Interviewer: The target is sarcosine oxidase subunit gamma, with this sequence: MADGSNMAGFEMAAYDCSILQLEGWDGAMAQFEVVLNRMLGGPLPNKVGDTARHDDELVIRIAPRRFWLLCDGPPPVLDIDAELGCALQLGEGRIRLRLSGRGLKQVLERCVAADWETLGDGRAVQTGLDRMPVLLLRRSGFECDLLVPRSLSKGLMEWIADASAAAT

The starting design is an 84-residue minibinder: MLSSRDKQAELRGYLREIDEIFDRFPGNFRLKSQSFLKLLEKIPNKDIRDAAAEYFVDEMDFRFLDIDEEEKERLKAEVEERLR

Here is the predicted structure of the unmutated complex.
Amino acid sequence: MADGSNMAGFEMAAYDCSILQLEGWDGAMAQFEVVLNRMLGGPLPNKVGDTARHDDELVIRIAPRRFWLLCDGPPPVLDIDAELGCALQLGEGRIRLRLSGRGLKQVLERCVAADWETLGDGRAVQTGLDRMPVLLLRRSGFECDLLVPRSLSKGLMEWIADASAAAT
Amino acid sequence: MLSSRDKQAELRGYLREIDEIFDRFPGNFRLKSQSFLKLLEKIPNKDIRDAAAEYFVDEMDFRFLDIDEEEKERLKAEVEERLR
Repeated sequence: MADGSNMAGFEMAAYDCSILQLEGWDGAMAQFEVVLNRMLGGPLPNKVGDTARHDDELVIRIAPRRFWLLCDGPPPVLDIDAELGCALQLGEGRIRLRLSGRGLKQVLERCVAADWETLGDGRAVQTGLDRMPVLLLRRSGFECDLLVPRSLSKGLMEWIADASAAAT
Repeated sequence: MLSSRDKQAELRGYLREIDEIFDRFPGNFRLKSQSFLKLLEKIPNKDIRDAAAEYFVDEMDFRFLDIDEEEKERLKAEVEERLR
């Protein structure tokens, strides 16, 4: 169920998602990327933080040799040559918090250790929210996703809601 | 079916094994990943597997963010609570 928080100029909703982590080995990345491009049917994100959307799936390059494939449903099973890299099913261990609205920047400045203004649309960064690991994905100047550990999500949502109330 | 306490106890053992993997292979993500994938093969319960995978990725992030041992113990408790 999406959990919408409808305060003036700010809205928050939670979504389930599934993540497949794809990691290539040092020295094998060029071939790993060729194989992944073929398997996923499209271009891979070039720089760390870049994203590429393929239908209902989002590919995020979260580190030089590591991607996350975000899926609304079950992720694909990819038969990766073990000499090139691996695929790790992270399952539903992260939840997607969609944050949006005119007040978004002010709320994020209170919550997240990231420079919102320099991030750029369609970009992601691993960062901290109250010392907890999150992936921040900027969708636009007024919309982002936070991928947060599911076990920490209730506390994070309460913390964000408190921050949004203080910003008004 | 395992009770919540049994699942939590079993998970706690796997979290210790994950800590050992990280300590054994500093700076070697391939060996960490390959060791963890072998550990996952031994975990038949999906809820426990998912919790272990969450911790494995979080441990990686904690070392990247230089998060202290107190916060790591809090994370372990939160992951275990997920099996309640």

Where do they meet?

Designer: The binder's second helix lies against the target's Glu23, Trp25, Cys86 and Leu88. Its third crosses Leu90, Arg94 and Pro133, and its fourth reaches Leu152. All structures and binding changes here are computational predictions, with no measurement to confirm them. Each trial is compared with the reference, the best design so far.

Interviewer: The first trial mutates the binder's leucine 75 to tyrosine. What happens?

Designer: Predicted affinity increases greatly. Leu75, in the fourth helix, only grazes the target's Leu152, whereas the longer tyrosine rests against it, probably filling a gap. Elsewhere, the binder's Glu54 gains a hydrogen bond to the backbone of target Arg150, and its Leu65 meets target Met132. This becomes the reference.

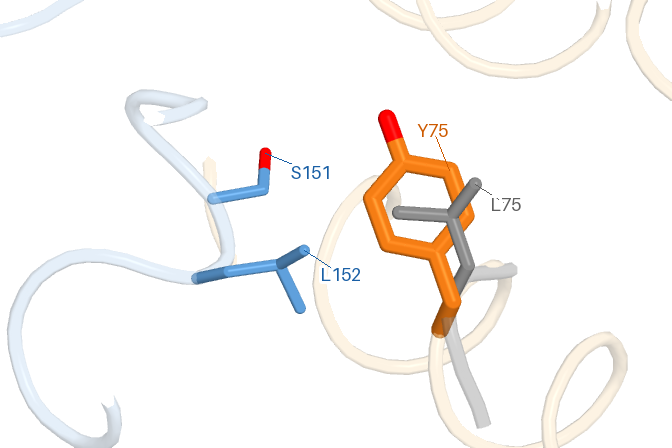
Leucine 75 to tyrosine near Ser151 and Leu152, with the old side chain gray, the new one orange and target residues blue. The close-ups each come from a single predicted structure, whose polar contacts are dashed; the text follows the consensus of the predictions, so the two can differ.

Interviewer: And glutamate 54 to glutamine, in the third helix?

Designer: That brings a large predicted loss. Glu54 sits against the target's Gly93 and hydrogen bonds to the backbone of Arg150 and Ser151, and to the Ser151 side chain. Glutamine keeps the side-chain bond and touches Pro149, but loses the backbone bonds. A charged carboxylate probably accepts these better than a neutral amide does. Glu54 stays.

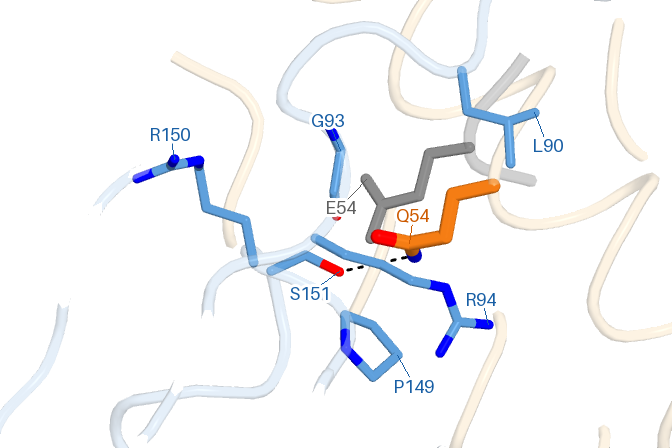
Glutamate 54 to glutamine, with target Gly93, Pro149, Arg150 and Ser151.

Interviewer: What about leucine 37 to phenylalanine?

Designer: It is predicted to impair binding severely. Leu37, in the second helix, nestles against the target's Cys86. The variant cannot be placed reliably on the target, so its contacts are unknown. The ring may simply be too bulky, and leucine is kept.

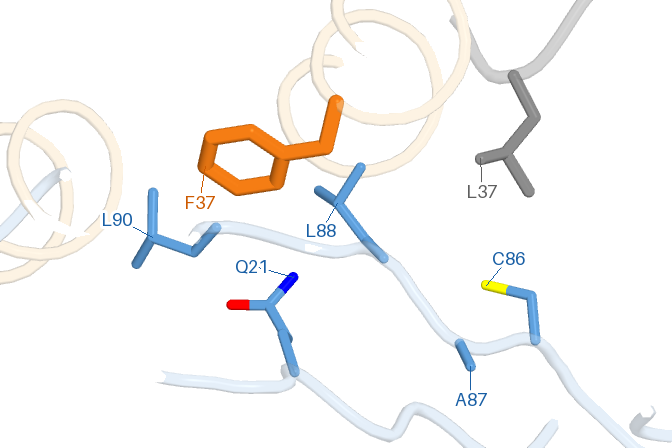
Leucine 37 to phenylalanine, laid onto the earlier design's pose, near target Cys86 and Leu88.

Interviewer: Next come aspartate 58 to phenylalanine and aspartate 61 to glutamate, both in the third helix.

Designer: Together they give a predicted gain. Both aspartates form salt bridges with the target's Arg94. Phe58 gives up its bridge and a contact with target Pro149 to lie against Pro133, a good partner for an aromatic ring. Glu61 preserves the other bridge, the hydrogen bond to target Gln126 and a Pro133 contact. One acid may be enough for Arg94, though neither mutation can be credited alone. Both enter the reference.

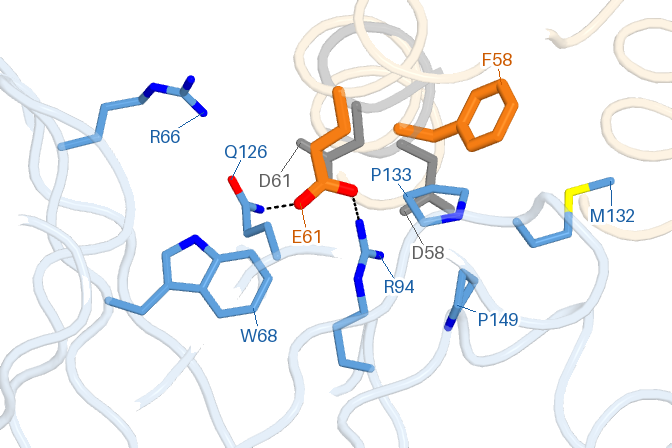
Aspartate 58 to phenylalanine and aspartate 61 to glutamate, with target Arg94, Gln126 and Pro133.

Interviewer: How does glutamate 78 to serine fare?

Designer: Predicted affinity is essentially unchanged. Glu78, in the fourth helix, touches the target's Ser151 and Leu152, while serine reaches only Ser151. The extra reach and charge seem to matter little, and the reference stands.

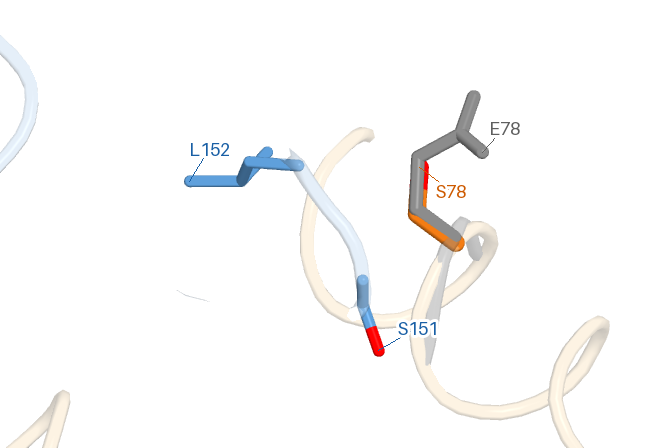
Glutamate 78 to serine, beside target Ser151 and Leu152.

Interviewer: Suppose phenylalanine 29 goes to tyrosine, and glutamate 54 to leucine?

Designer: Predicted affinity decreases sharply. Position 29, in the second helix, is marginal either way: phenylalanine skims the target's Glu23 and Trp25, tyrosine only Glu23. Leu54 touches target Arg94 and Pro149, but its side chain cannot hydrogen bond, and the binder's Glu61 also loses its salt bridge. Position 54 is the likelier cause, although the pair doesn't isolate it. Neither is kept.

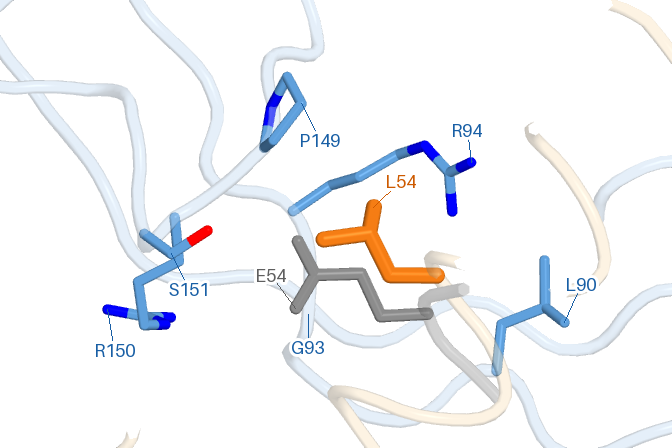
Glutamate 54 to leucine, with target Arg94, Pro149, Arg150 and Ser151.

Interviewer: What does phenylalanine 58 to tryptophan do?

Designer: It is predicted to impair binding. Both rings lie against the target's Pro133. The binder's Glu78 loses touch with target Ser151, while its Leu37 and Ala53 gain contacts, so the contacts offer no clear explanation. Phe58 remains.

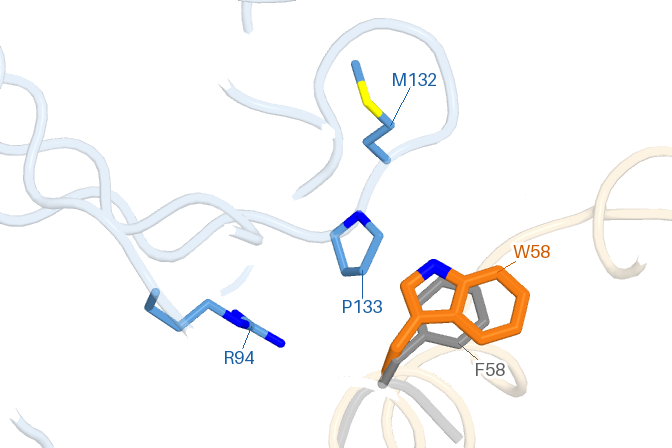
Phenylalanine 58 to tryptophan, near target Met132 and Pro133.

Interviewer: And phenylalanine 58 to asparagine, with arginine 82 to methionine?

Designer: The result is a large predicted loss. Asn58 trades the ring's contact with target Pro133 for a hydrogen bond to Arg94. In the fourth helix, Arg82 lies against the target's Arg150 despite their like charges, and methionine touches Ser151 instead. Any relief from repulsion is apparently outweighed, perhaps by losing the ring, but the effects cannot be separated. Both are dropped.

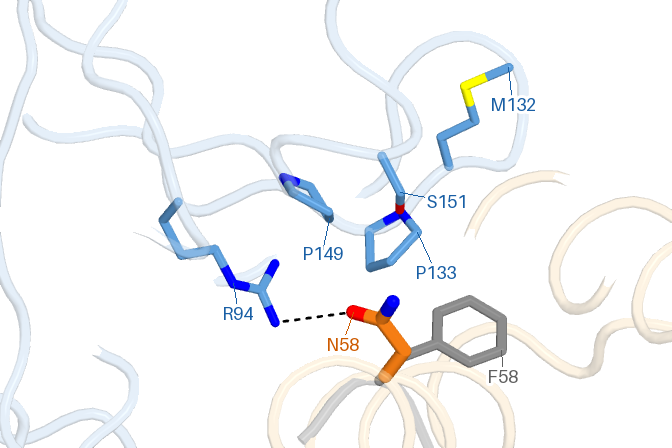
Phenylalanine 58 to asparagine, with target Arg94 and Pro133.

Interviewer: Now take arginine 30 to lysine and glutamate 54 to lysine.

Designer: Predicted affinity decreases steeply. Arg30, in the second helix, leans on the target's Trp25 and forms a salt bridge with its Glu83. The variant has no trustworthy modelled position, so new contacts cannot be read. Lys54 would put a positive charge near target Arg94 and Arg150, a plausible problem, but Lys30 may contribute too. The reference holds.

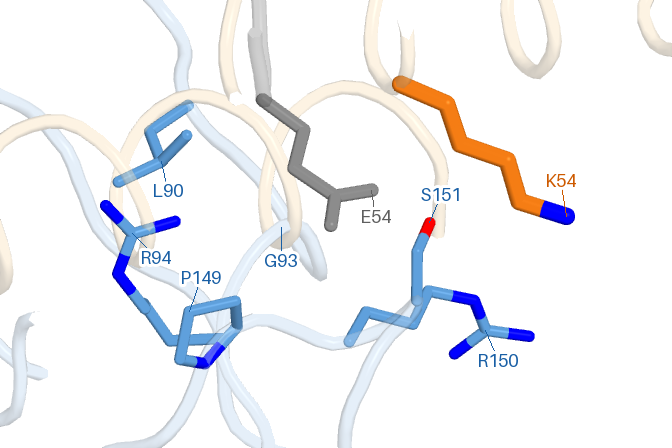
Glutamate 54 to lysine, laid onto the earlier design's pose, near target Arg94, Arg150 and Ser151.

Interviewer: What follows from glutamate 54 to asparagine, plus valine 79 to histidine?

Designer: A predicted loss. Asn54 hydrogen bonds to the backbone of target Leu90 and keeps touching Gly93, but leaves Arg150 and Ser151. In the fourth helix, His79 forms a hydrogen bond with target Ser151, which valine only brushes. These new bonds seem not to replace the glutamate's network, and neither mutation is carried forward.

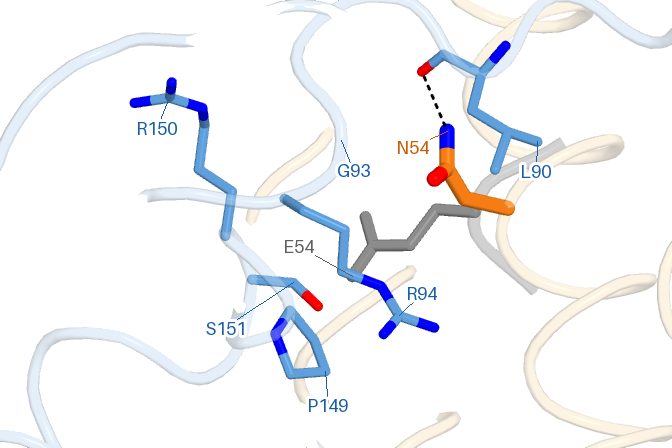
Glutamate 54 to asparagine, with target Leu90, Gly93, Arg150 and Ser151.

Interviewer: How about methionine 60 to glutamine?

Designer: Predicted binding stays about level. Met60, in the third helix, rests on the target's Arg66, whereas glutamine hydrogen bonds to its Gln21. That looks like an even exchange of packing for a polar contact. Methionine stays.

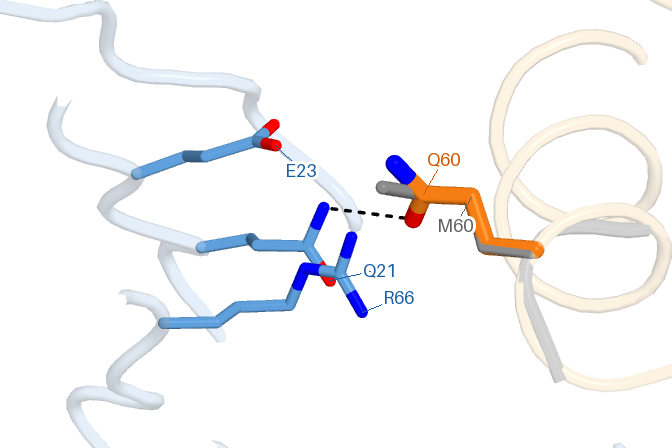
Methionine 60 to glutamine, with target Gln21 and Arg66.

Interviewer: This trial pairs isoleucine 67 to lysine with arginine 82 to glutamine.

Designer: The pair is predicted to impair binding. Ile67, in the loop before the fourth helix, lightly touches the target's Arg131, Met132 and Pro133, and lysine makes no lasting contact. Gln82 shifts from target Arg150 to Ser151, while the binder's Glu54 loses its bond to the Arg150 backbone. Either mutation could be responsible, and both are set aside.

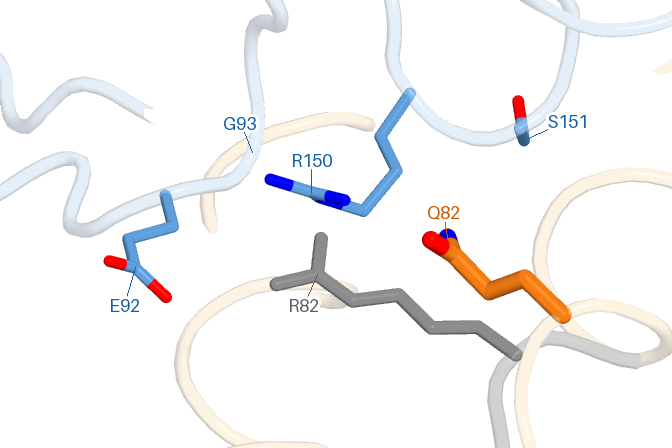
Arginine 82 to glutamine, near target Arg150 and Ser151.

Interviewer: In the same loop, what about leucine 65 to phenylalanine?

Designer: There is no appreciable predicted change. Leu65 covers the target's Met132 and Pro133. Phenylalanine keeps Pro133 and swaps Met132 for Thr127 and Gly128. Either hydrophobic side chain seems to suit this patch, so the reference keeps leucine.

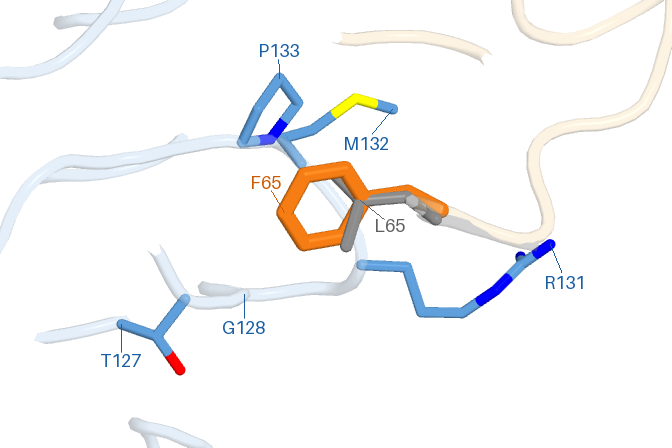
Leucine 65 to phenylalanine, with target Thr127, Gly128, Met132 and Pro133.

Interviewer: And glutamate 54 to aspartate, together with glutamate 78 to aspartate?

Designer: Predicted affinity decreases. Asp54 forms a salt bridge with the target's Arg94 instead of bonding to Arg150 and Ser151. Asp78 hydrogen bonds to Ser151 but loses Leu152, which the binder's Tyr75 also leaves. Both charges are preserved, so reach probably matters, though the blame cannot be divided. The glutamates remain.

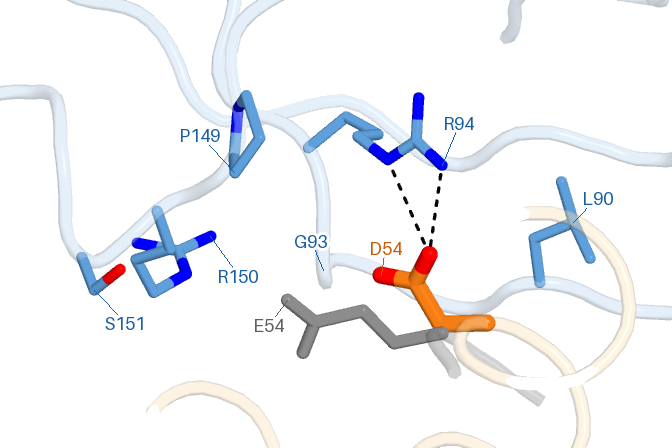
Glutamate 54 to aspartate, with target Arg94, Arg150 and Ser151.

Interviewer: What happens with glutamine 34 to asparagine?

Designer: It gives a predicted loss. Gln34, in the second helix, lies against the target's Trp25. Asparagine has the same amide but is one carbon shorter, and scarcely reaches the ring. The weaker packing is the likely reason, and glutamine is retained.

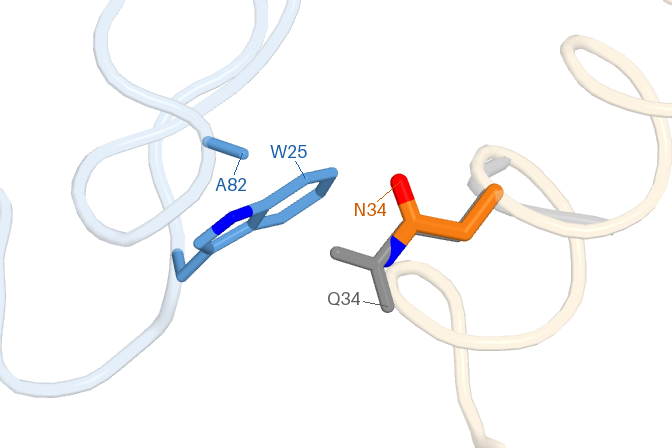
Glutamine 34 to asparagine, beside target Trp25.

Interviewer: And isoleucine 67 to glutamate, with valine 79 to isoleucine?

Designer: This combination is predicted to impair binding. Glu67 loses the isoleucine's light contacts and finds no steady partner, even with the target's Arg131 nearby. Ile79, like valine, only grazes target Ser151. The binder's Glu54 also loses its bond to the Arg150 backbone, so the effect may be indirect. Neither is adopted.

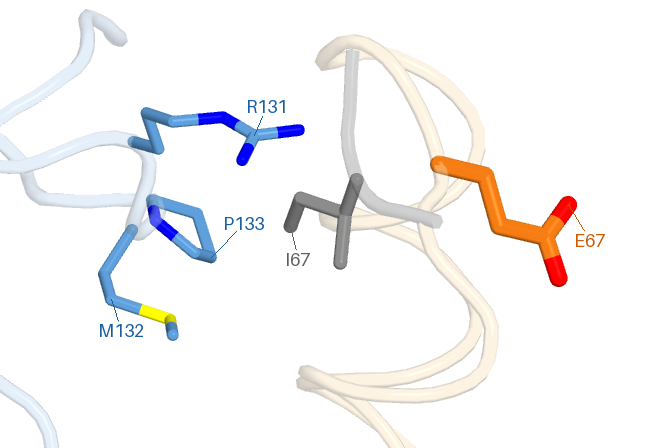
Isoleucine 67 to glutamate, near target Arg131, Met132 and Pro133.

Interviewer: Which design is best overall?

Designer: The one carrying leucine 75 to tyrosine, aspartate 58 to phenylalanine and aspartate 61 to glutamate. It has a confidently modelled interface and a large predicted gain over the start: MLSSRDKQAELRGYLREIDEIFDRFPGNFRLKSQSFLKLLEKIPNKDIRDAAAEYFVFEMEFRFLDIDEEEKERYKAEVEERLR

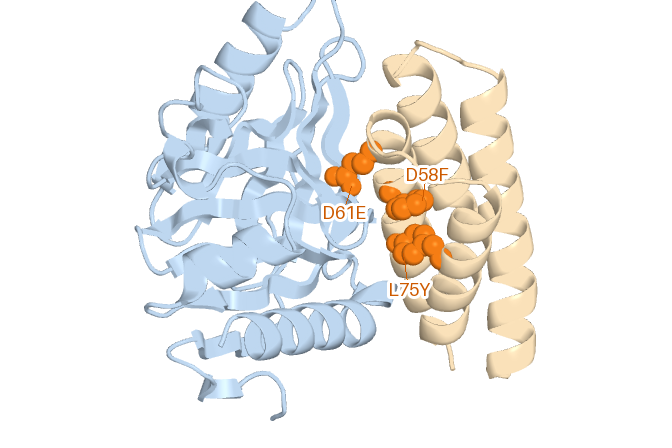
The final complex, with the target pale blue, the binder pale orange and the side chains that differ from the start as orange spheres.

Interviewer: So what does this target want from a binder?

Designer: The predictions favor glutamate at binder position 54, with the charge and length to bond to the target's Arg150 backbone and Ser151. Every variant replacing it fares worse, though only glutamine is tried alone. They also favor tyrosine at 75 against target Leu152 and Pro149, and phenylalanine at 58 on Pro133, paired with glutamate at 61 for Arg94 and Gln126.

In the second helix, they favor leucine at 37 against target Cys86 and glutamine at 34 against Trp25. The binder's Arg30, Ser33, Phe36, Phe56 and Val57 complete that side of the modelled interface, but none is tested alone. Positions 60, 65 and 78 each tolerate the single substitution tried.

The predictions argue against extra bulk at 37, tryptophan at 58 and a shorter side chain at 34. Less firmly, because the mutations come in pairs, they discourage a charge at 67 or replacing Arg82 merely because it sits near another arginine.